Designing a nanobody against a Burkholderiaceae response regulator receiver domain

This site asks a binder to cover an exposed, proline-rich hydrophobic loop, supply hydrogen bonds to the edge of a strand, and accommodate opposite charges on a nearby helix. It belongs to a response regulator receiver domain-containing protein from Burkholderiaceae. All structures and outcomes here are model predictions, not experimental measurements.

Target sequence: MLSVLMVEDEKGTAASWQAMCEMRGYATFSAANGKAALGILLANEVDVVVADRKMPDMSGCDLCYSLRNDRRLAEVVFILVSDDPSPPAFLYCDAILHKPLAASMLISEIDRIVAERDVNGRRKAARVAGLRY

Starting nanobody: QVQLVESGGGLVQAGGSLRLSCAASGRTSSIEVYGWFRQAPGKERDIVAAIYVSDGSTYYADSVKGRFTISRDNAKNTVYLQMNSLKPEDTAVYYCNALLQLGNTNNYRISWGQGTQVTVSS

The two are predicted to dock like this:
């Protein structure tokens, strides 16, 4: 079972994103900011992060950069959620989804990215061996 | 939807040159930005260079300005990184990525290549 961490400071929005993933059969965590998100990531096996681009102190982009530069977290799937129509040129994430976030788009992107990684071999072998605990 | 394959890495002596290639296949018309990134063991994965498809504008990290050149060939859907005056500190795995716009939306995917090793010996 995949686990998804929502990083969003607005509680109603975070709960909505959690419900979308839980209906798909995913386990969820939530964090209101990047520091809390890092705490959850280091204490739990999280497969996917869905994070708001705009957050105080640590943006969603800064959080993604931090994950990519930690060997324990570098391969976590990262989806950025943004209301800015202009994408940044220098993104380390796997996808950017525009607000308002549609459930079908979120779930389809999570499913696509996970399937691509499973087909490409090494992550699939690790997950079959139970490393996702 | 888009596959990226890097090539051209290898072993080179300091002061030498290499040309990396990143061949894109699939729905390449949706690509808005290509980027080159690098990561040495125990170090951060950092941007090296980027190129916007729309106007050809470029970005270079300070550590490579004047030595590296990003360019692209639209007909071949290929992006290049010409690396001159190579230094041992340029040793890293080099990754290509691309930012793809999804249809008529402000939704984007990022595709990454597998990486190619560049080793600069002194």
């Amino acid at each position: 079972m995949l686990s998804v961490l929502m990083v969003e400071d607005e509680k109603g929005t975070a709960a909505s994103w959690q419900a979308m993933c839980e209906m798909r059969g995913y386990a969820t965590f939530s964090a209101a900011n990047g520091k809390a998100a890092l705490g959850i990531l280091l204490a739990n096996e999280v497969d996917v992060v869905v994070a708001d681009r705009k957050m105080p102190d640590m943006s969603g982009c800064d959080l993604c950069y931090s994950l990519r530069n930690d060997r324990r977290l570098a391969e976590v799937v990262f989806i950025l959620v943004s209301d800015d129509p202009s994408p940044p040129a220098f993104l380390y994430c796997d996808a950017i989804l525009h607000k308002p976030l549609a459930a079908s788009m979120l779930i389809s992107e999570i499913d696509r990215i996970v399937a691509e990684r499973d087909v490409n071999g090494r992550r699939k072998a690790a997950r079959v061996a139970g490393l996702r605990y | 939807q888009v596959q990226l394959v890097e090539s051209g890495g290898g072993l080179v002596q300091a002061g030498g040159s290499l040309r990396l290639s990143c061949a894109a296949s699939g729905r390449t018309s949706s690509i808005e930005v290509y980027g080159w990134f690098r990561q040495a063991p125990g170090k951060e994965r950092d941007i090296v260079a980027a190129i916007y498809v729309s106007d050809g504008s470029t970005y270079y990290a300070d550590s490579v300005k004047g030595r590296f050149t990003i360019s692209r060939d639209n007909a071949k859907n290929t992006v290049y990184l010409q690396m001159n005056s190579l230094k041992p500190e340029d040793t890293a795995v080099y990754y290509c990525n691309a930012l793809l716009q999804l249809g008529n939306t402000n939704n984007y995917r990022i595709s990454w290549g597998q990486g190619t090793q560049v080793t600069v010996s002194s």

Numbering is sequential along each chain and follows no antibody scheme. The nanobody's CDR3 runs along target residues 94 to 98, while its framework meets Phe90, Tyr92, Tyr65 and Asn69 of the target. Every mutation is made in the binder, on the best design so far, called the template.

The first design is Ser54→Gly in CDR2, where the serine makes no steady target contact. It is predicted to outperform the starting binder and becomes the template. Glycine makes no steady contact either. Elsewhere, binder Asn97 gains packing on target Leu91, while binder Ile47 and Trp112 stop packing on target Phe90 and Tyr92. Extra backbone freedom may help, but the contacts do not explain the gain.

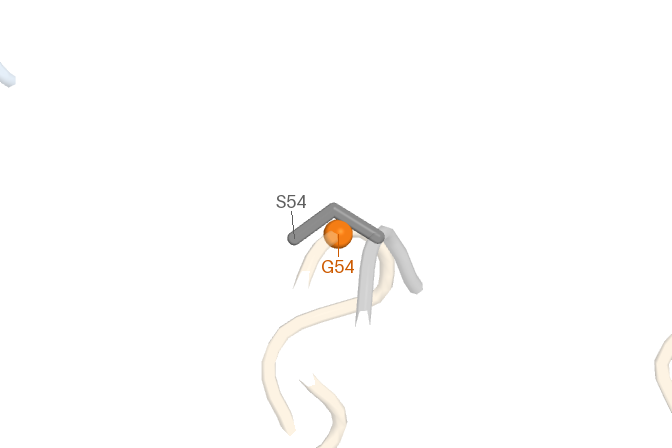
Ser54→Gly, with no target residue near enough to draw; close-ups show old side chains in gray, new ones in orange and target residues in blue. In every panel, a dashed line is a polar contact in that particular model; the text follows the consensus of the predictions, so the two can differ.

Tyr108→Leu replaces a CDR3 ring that packs on target Pro87 and Ile96, at a position that also pairs its backbone with Ile96. The binder is now expected to bind far less readily. No reliable pose emerges, suggesting that hydrophobicity alone cannot replace the broad, flat ring.

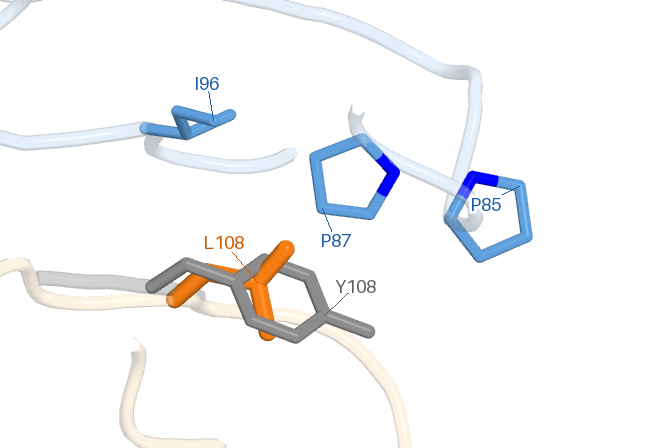
Tyr108→Leu beside target Pro85, Pro87 and Ile96.

Tyr52→Glu/Tyr108→Pro changes that same ring and a CDR2 tyrosine resting on target Ala89. Per the model, the pair greatly lowers affinity, leaving no dependable pose. Proline lacks the amide hydrogen used in backbone pairing, and glutamate brings charge to a nonpolar spot, so either could be responsible.

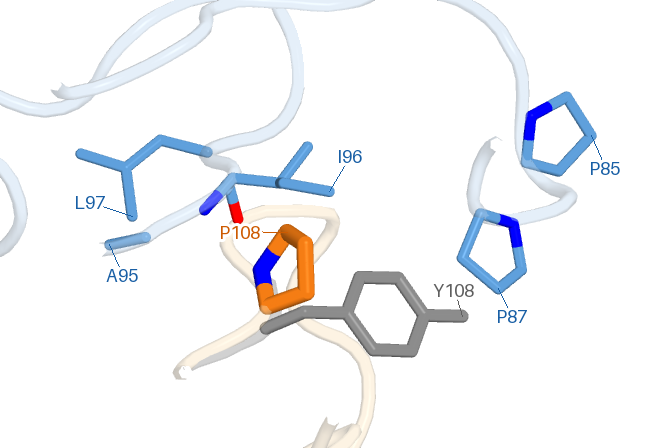
Tyr108→Pro, laid onto the template's pose, near target Pro87, Ile96 and Leu97.

Asn107→Asp alters a CDR3 residue that packs on target Leu97 and Met105 and hydrogen-bonds to the backbone of His98. In the prediction, this variant looks like a worse binder than the template. Aspartate keeps that bond and adds another to His98, but loses Met105. Placing a charge beside hydrophobic residues may cost more than the new bond returns.

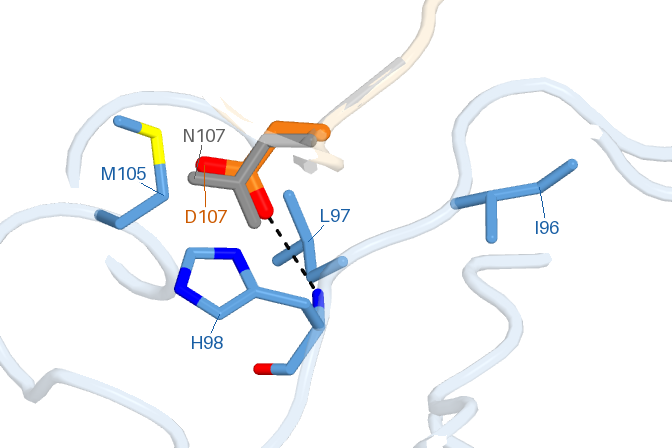
Asn107→Asp with target Leu97, His98 and Met105.

Tyr108→Thr puts a small, branched residue where the ring meets target Pro87 and Ile96. What it produces is much weaker predicted binding, with no settled pose. Threonine suits strands and has a hydroxyl, but is probably too short to cover this surface.

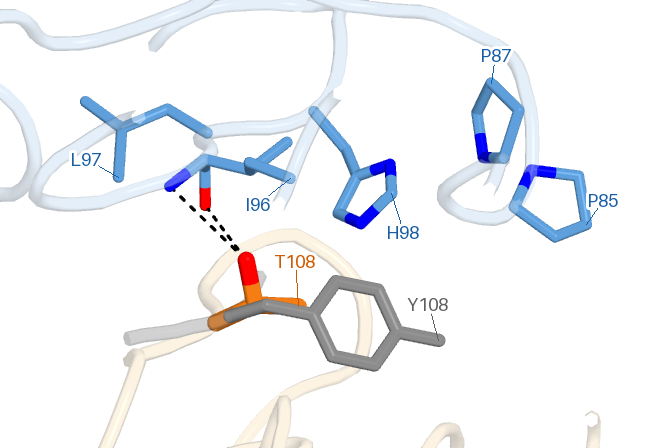
Tyr108→Thr near target Pro85, Pro87 and Ile96.

Arg109→Ser removes a CDR3 arginine that forms a salt bridge with target Glu109 and packs against the like-charged target Arg112. The computed consequence is weakened binding. Serine only grazes these residues, although binder Leu102 gains contact with Glu109. The salt bridge and packing seem to outweigh any repulsion between the arginines.

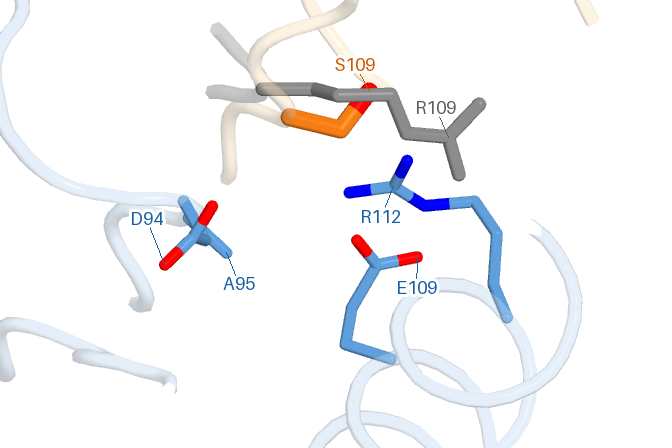
Arg109→Ser facing target Asp94, Ala95, Glu109 and Arg112.

Val33→Gly/Asn107→Gly strips a CDR1 side chain from target Leu91 and the asparagine from target Leu97, His98 and Met105. This design is predicted to fall far short of the template. Gly33 has no steady contact, Gly107 only brushes the strand, and the pose shifts. Binder Asn106 and Tyr108 find new contacts around target His98, but binder Phe37 and Asn97 leave Leu91. Lost packing at either mutated position could be the cause.

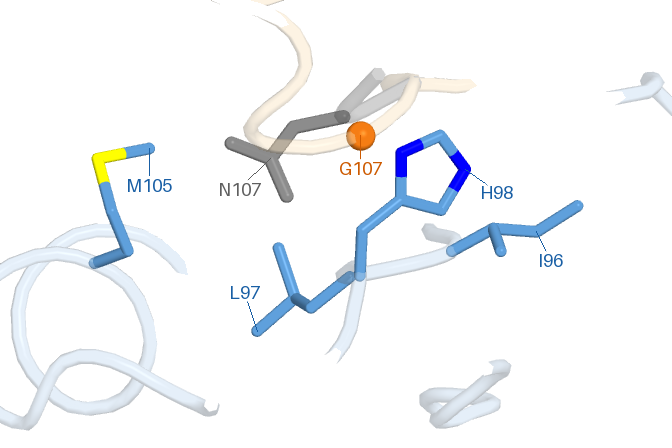
Asn107→Gly beside target Ile96, Leu97, His98 and Met105.

Tyr108→Met offers target Pro87 and Ile96 a long, flexible chain in place of the ring. The modelled binder engages far less readily and again finds no reliable pose. Taken with leucine and threonine, this suggests that the position needs tyrosine's rigid, wide shape, perhaps to brace the backbone pairing.

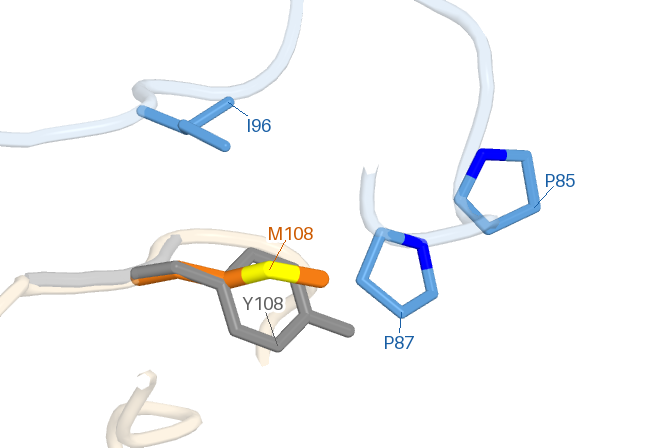
Tyr108→Met near target Pro85, Pro87 and Ile96.

Tyr34→Leu/Leu99→Glu changes a CDR1 residue that skims target Leu91 and a CDR3 residue packed on Pro87 and Leu91. According to the model, affinity drops sharply. Leu34 makes no steady contact, and Glu99 keeps Leu91 but loses Pro87. A carboxylate on this greasy loop is a plausible cause, though the loss of Tyr34 may matter too.

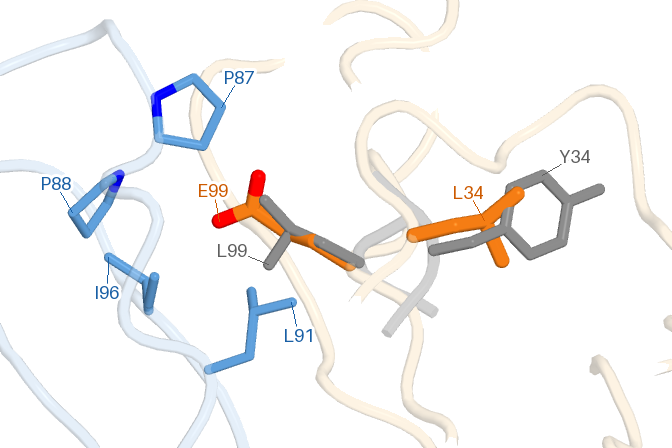
Leu99→Glu and Tyr34→Leu with target Pro87, Pro88, Leu91 and Ile96.

Val53→Trp enlarges a CDR2 residue with no steady hold on the target. The variant looks like a poorer binder in the prediction. Tryptophan also fails to engage the target, so the contacts leave the loss unexplained.

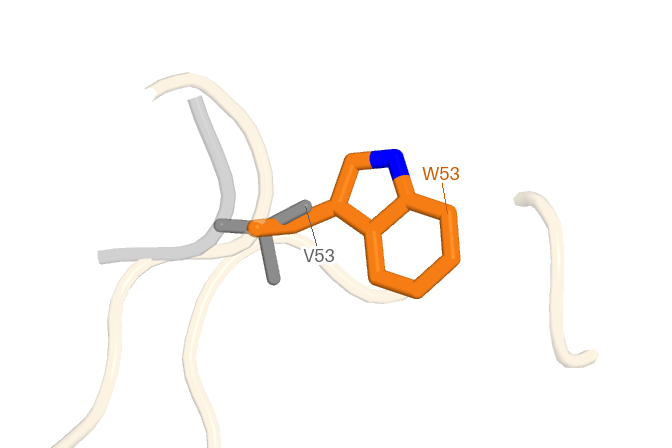
Val53→Trp, with no target residue close enough to draw.

Leu99→Met changes only the leucine lying on target Pro87 and Leu91. It produces tighter predicted binding and becomes the template. Methionine touches Pro88, Leu91 and Ile96 only lightly, so added packing does not account for the gain. An unbranched, uncharged chain may simply fit more easily between loop and strand.

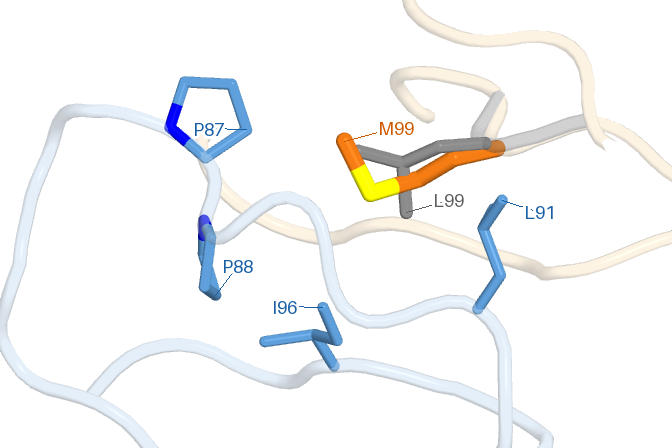
Leu99→Met among target Pro87, Pro88, Leu91 and Ile96.

Arg109→Trp/Ile110→Asn replaces the arginine bridging to target Glu109 and a CDR3 isoleucine that packs on target Cys93 and Asp94 and pairs with the Asp94 backbone. The expected consequence is greatly weakened binding, without a trustworthy pose. A salt bridge and a hydrophobic side chain disappear together, so their shares cannot be separated.

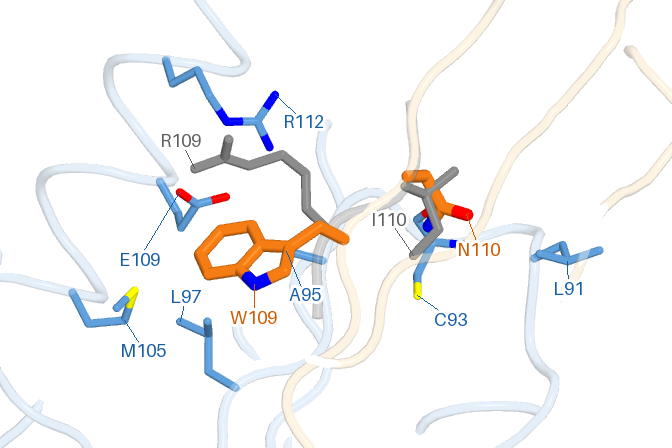
Arg109→Trp and Ile110→Asn, laid onto the template's pose, near target Leu91, Cys93, Glu109 and Arg112.

Ala98→Trp adds bulk at a CDR3 position in glancing contact with target Leu91. This design is predicted to underperform the template. Tryptophan gains no steady contact, and a hydrogen bond from the backbone of binder Gly42 to target Arg71 is lost. The ring may disturb the binder's own packing.

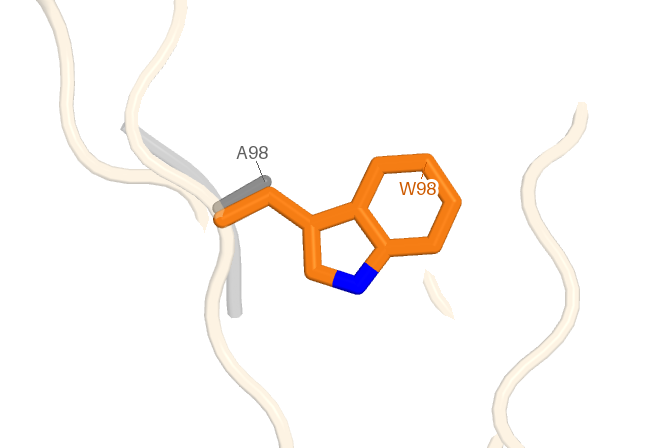
Ala98→Trp, with no target residue near enough to show.

Val33→Ile/Ala50→Phe enlarges the valine packed on target Ala89 and Leu91 and a CDR2 alanine that just reaches Leu91. The binder is now expected to bind more readily, and both mutations enter the template. Ile33 and Phe50 each pack on Ala89 and Leu91. Binder Met99 settles onto target Leu91 and Ile96, while binder Asn97 stops packing on Leu91. Fuller hydrophobic cover of the loop is the likely reason, though neither mutation can be credited alone.

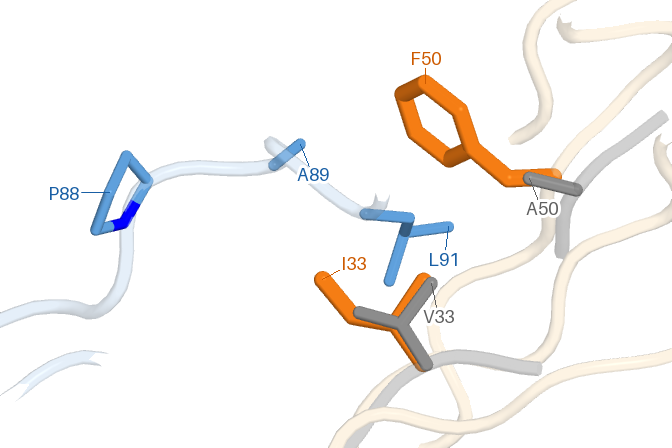
Val33→Ile and Ala50→Phe around target Pro88, Ala89 and Leu91.

Ile33→Asp places a charge where isoleucine meets target Ala89 and Leu91. Per the model, it lowers affinity greatly. Aspartate makes no steady contact and the pose shifts: the framework gains hydrogen bonds to target Tyr65 and Asn69 but loses contacts with Leu91 and Tyr92. The nonpolar patch probably offers nothing to replace the water around a carboxylate.

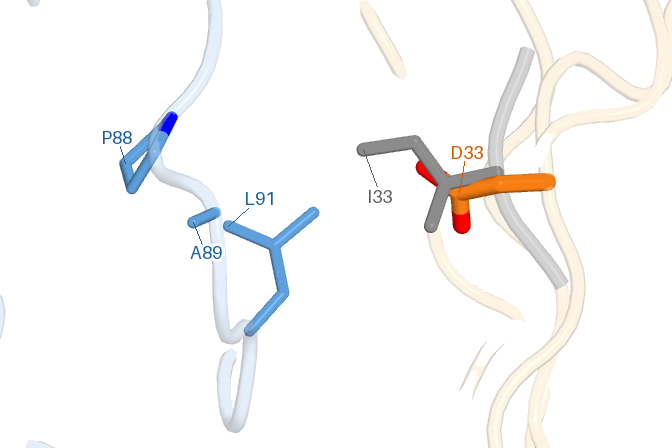
Ile33→Asp beside target Pro88, Ala89 and Leu91.

Asn106→Ser shortens a CDR3 residue packed on target Pro85 and His98. Its predicted binding looks about the same as the template's, and the template stays. Serine keeps His98 and loses Pro85, suggesting that the latter contact contributes little.

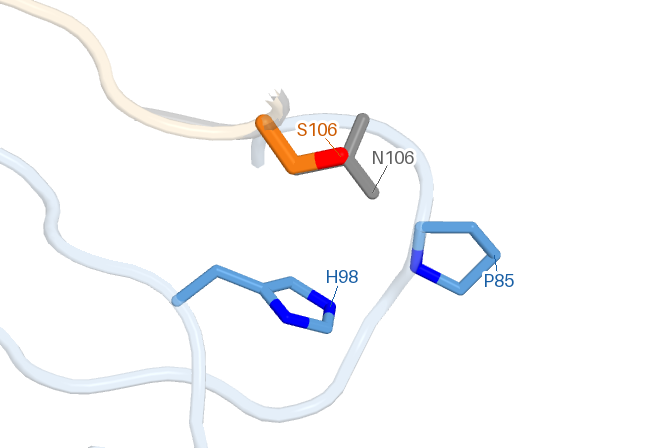
Asn106→Ser with target Pro85 and His98.

The best design overall carries Val33→Ile/Ala50→Phe/Ser54→Gly/Leu99→Met. It is predicted to bind far better than the starting nanobody, with a confidently modelled interface.

Final sequence: QVQLVESGGGLVQAGGSLRLSCAASGRTSSIEIYGWFRQAPGKERDIVAFIYVGDGSTYYADSVKGRFTISRDNAKNTVYLQMNSLKPEDTAVYYCNAMLQLGNTNNYRISWGQGTQVTVSS

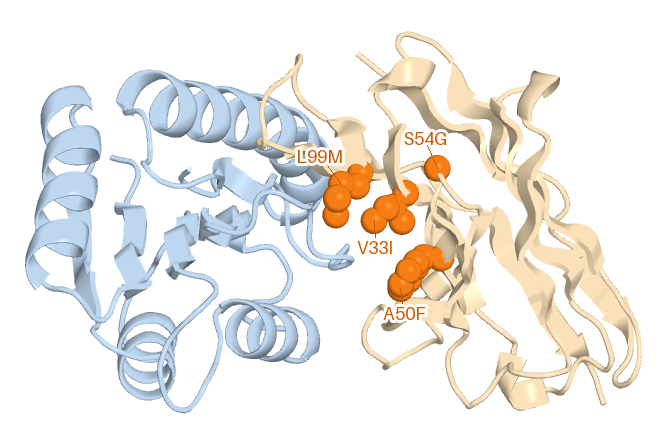
The final complex, with the target in pale blue, the binder in pale orange and side chains that differ from the start as orange spheres.

Against this target, the predictions favor nonpolar cover for the loop around Leu91, supplied by binder Ile33, Phe50 and Met99, with framework Phe37 and Ile47 on target Tyr92. They also favor a CDR3 paired with the target's strand edge, carrying neutral Asn107 beside Leu97 and His98, Tyr108 over Pro87 and Ile96, positive Arg109 opposite Glu109, and hydrophobic Ile110 by Cys93, although that isoleucine is never changed alone. Binder position 106 tolerates serine, and glycine is preferred to serine at 54 for unclear reasons. The predictions argue against nonaromatic replacements for Tyr108, acids at binder positions 33, 107 and possibly 99, losing the salt bridge, and tryptophan at 53 or 98, where bulk finds no steady partner on the target.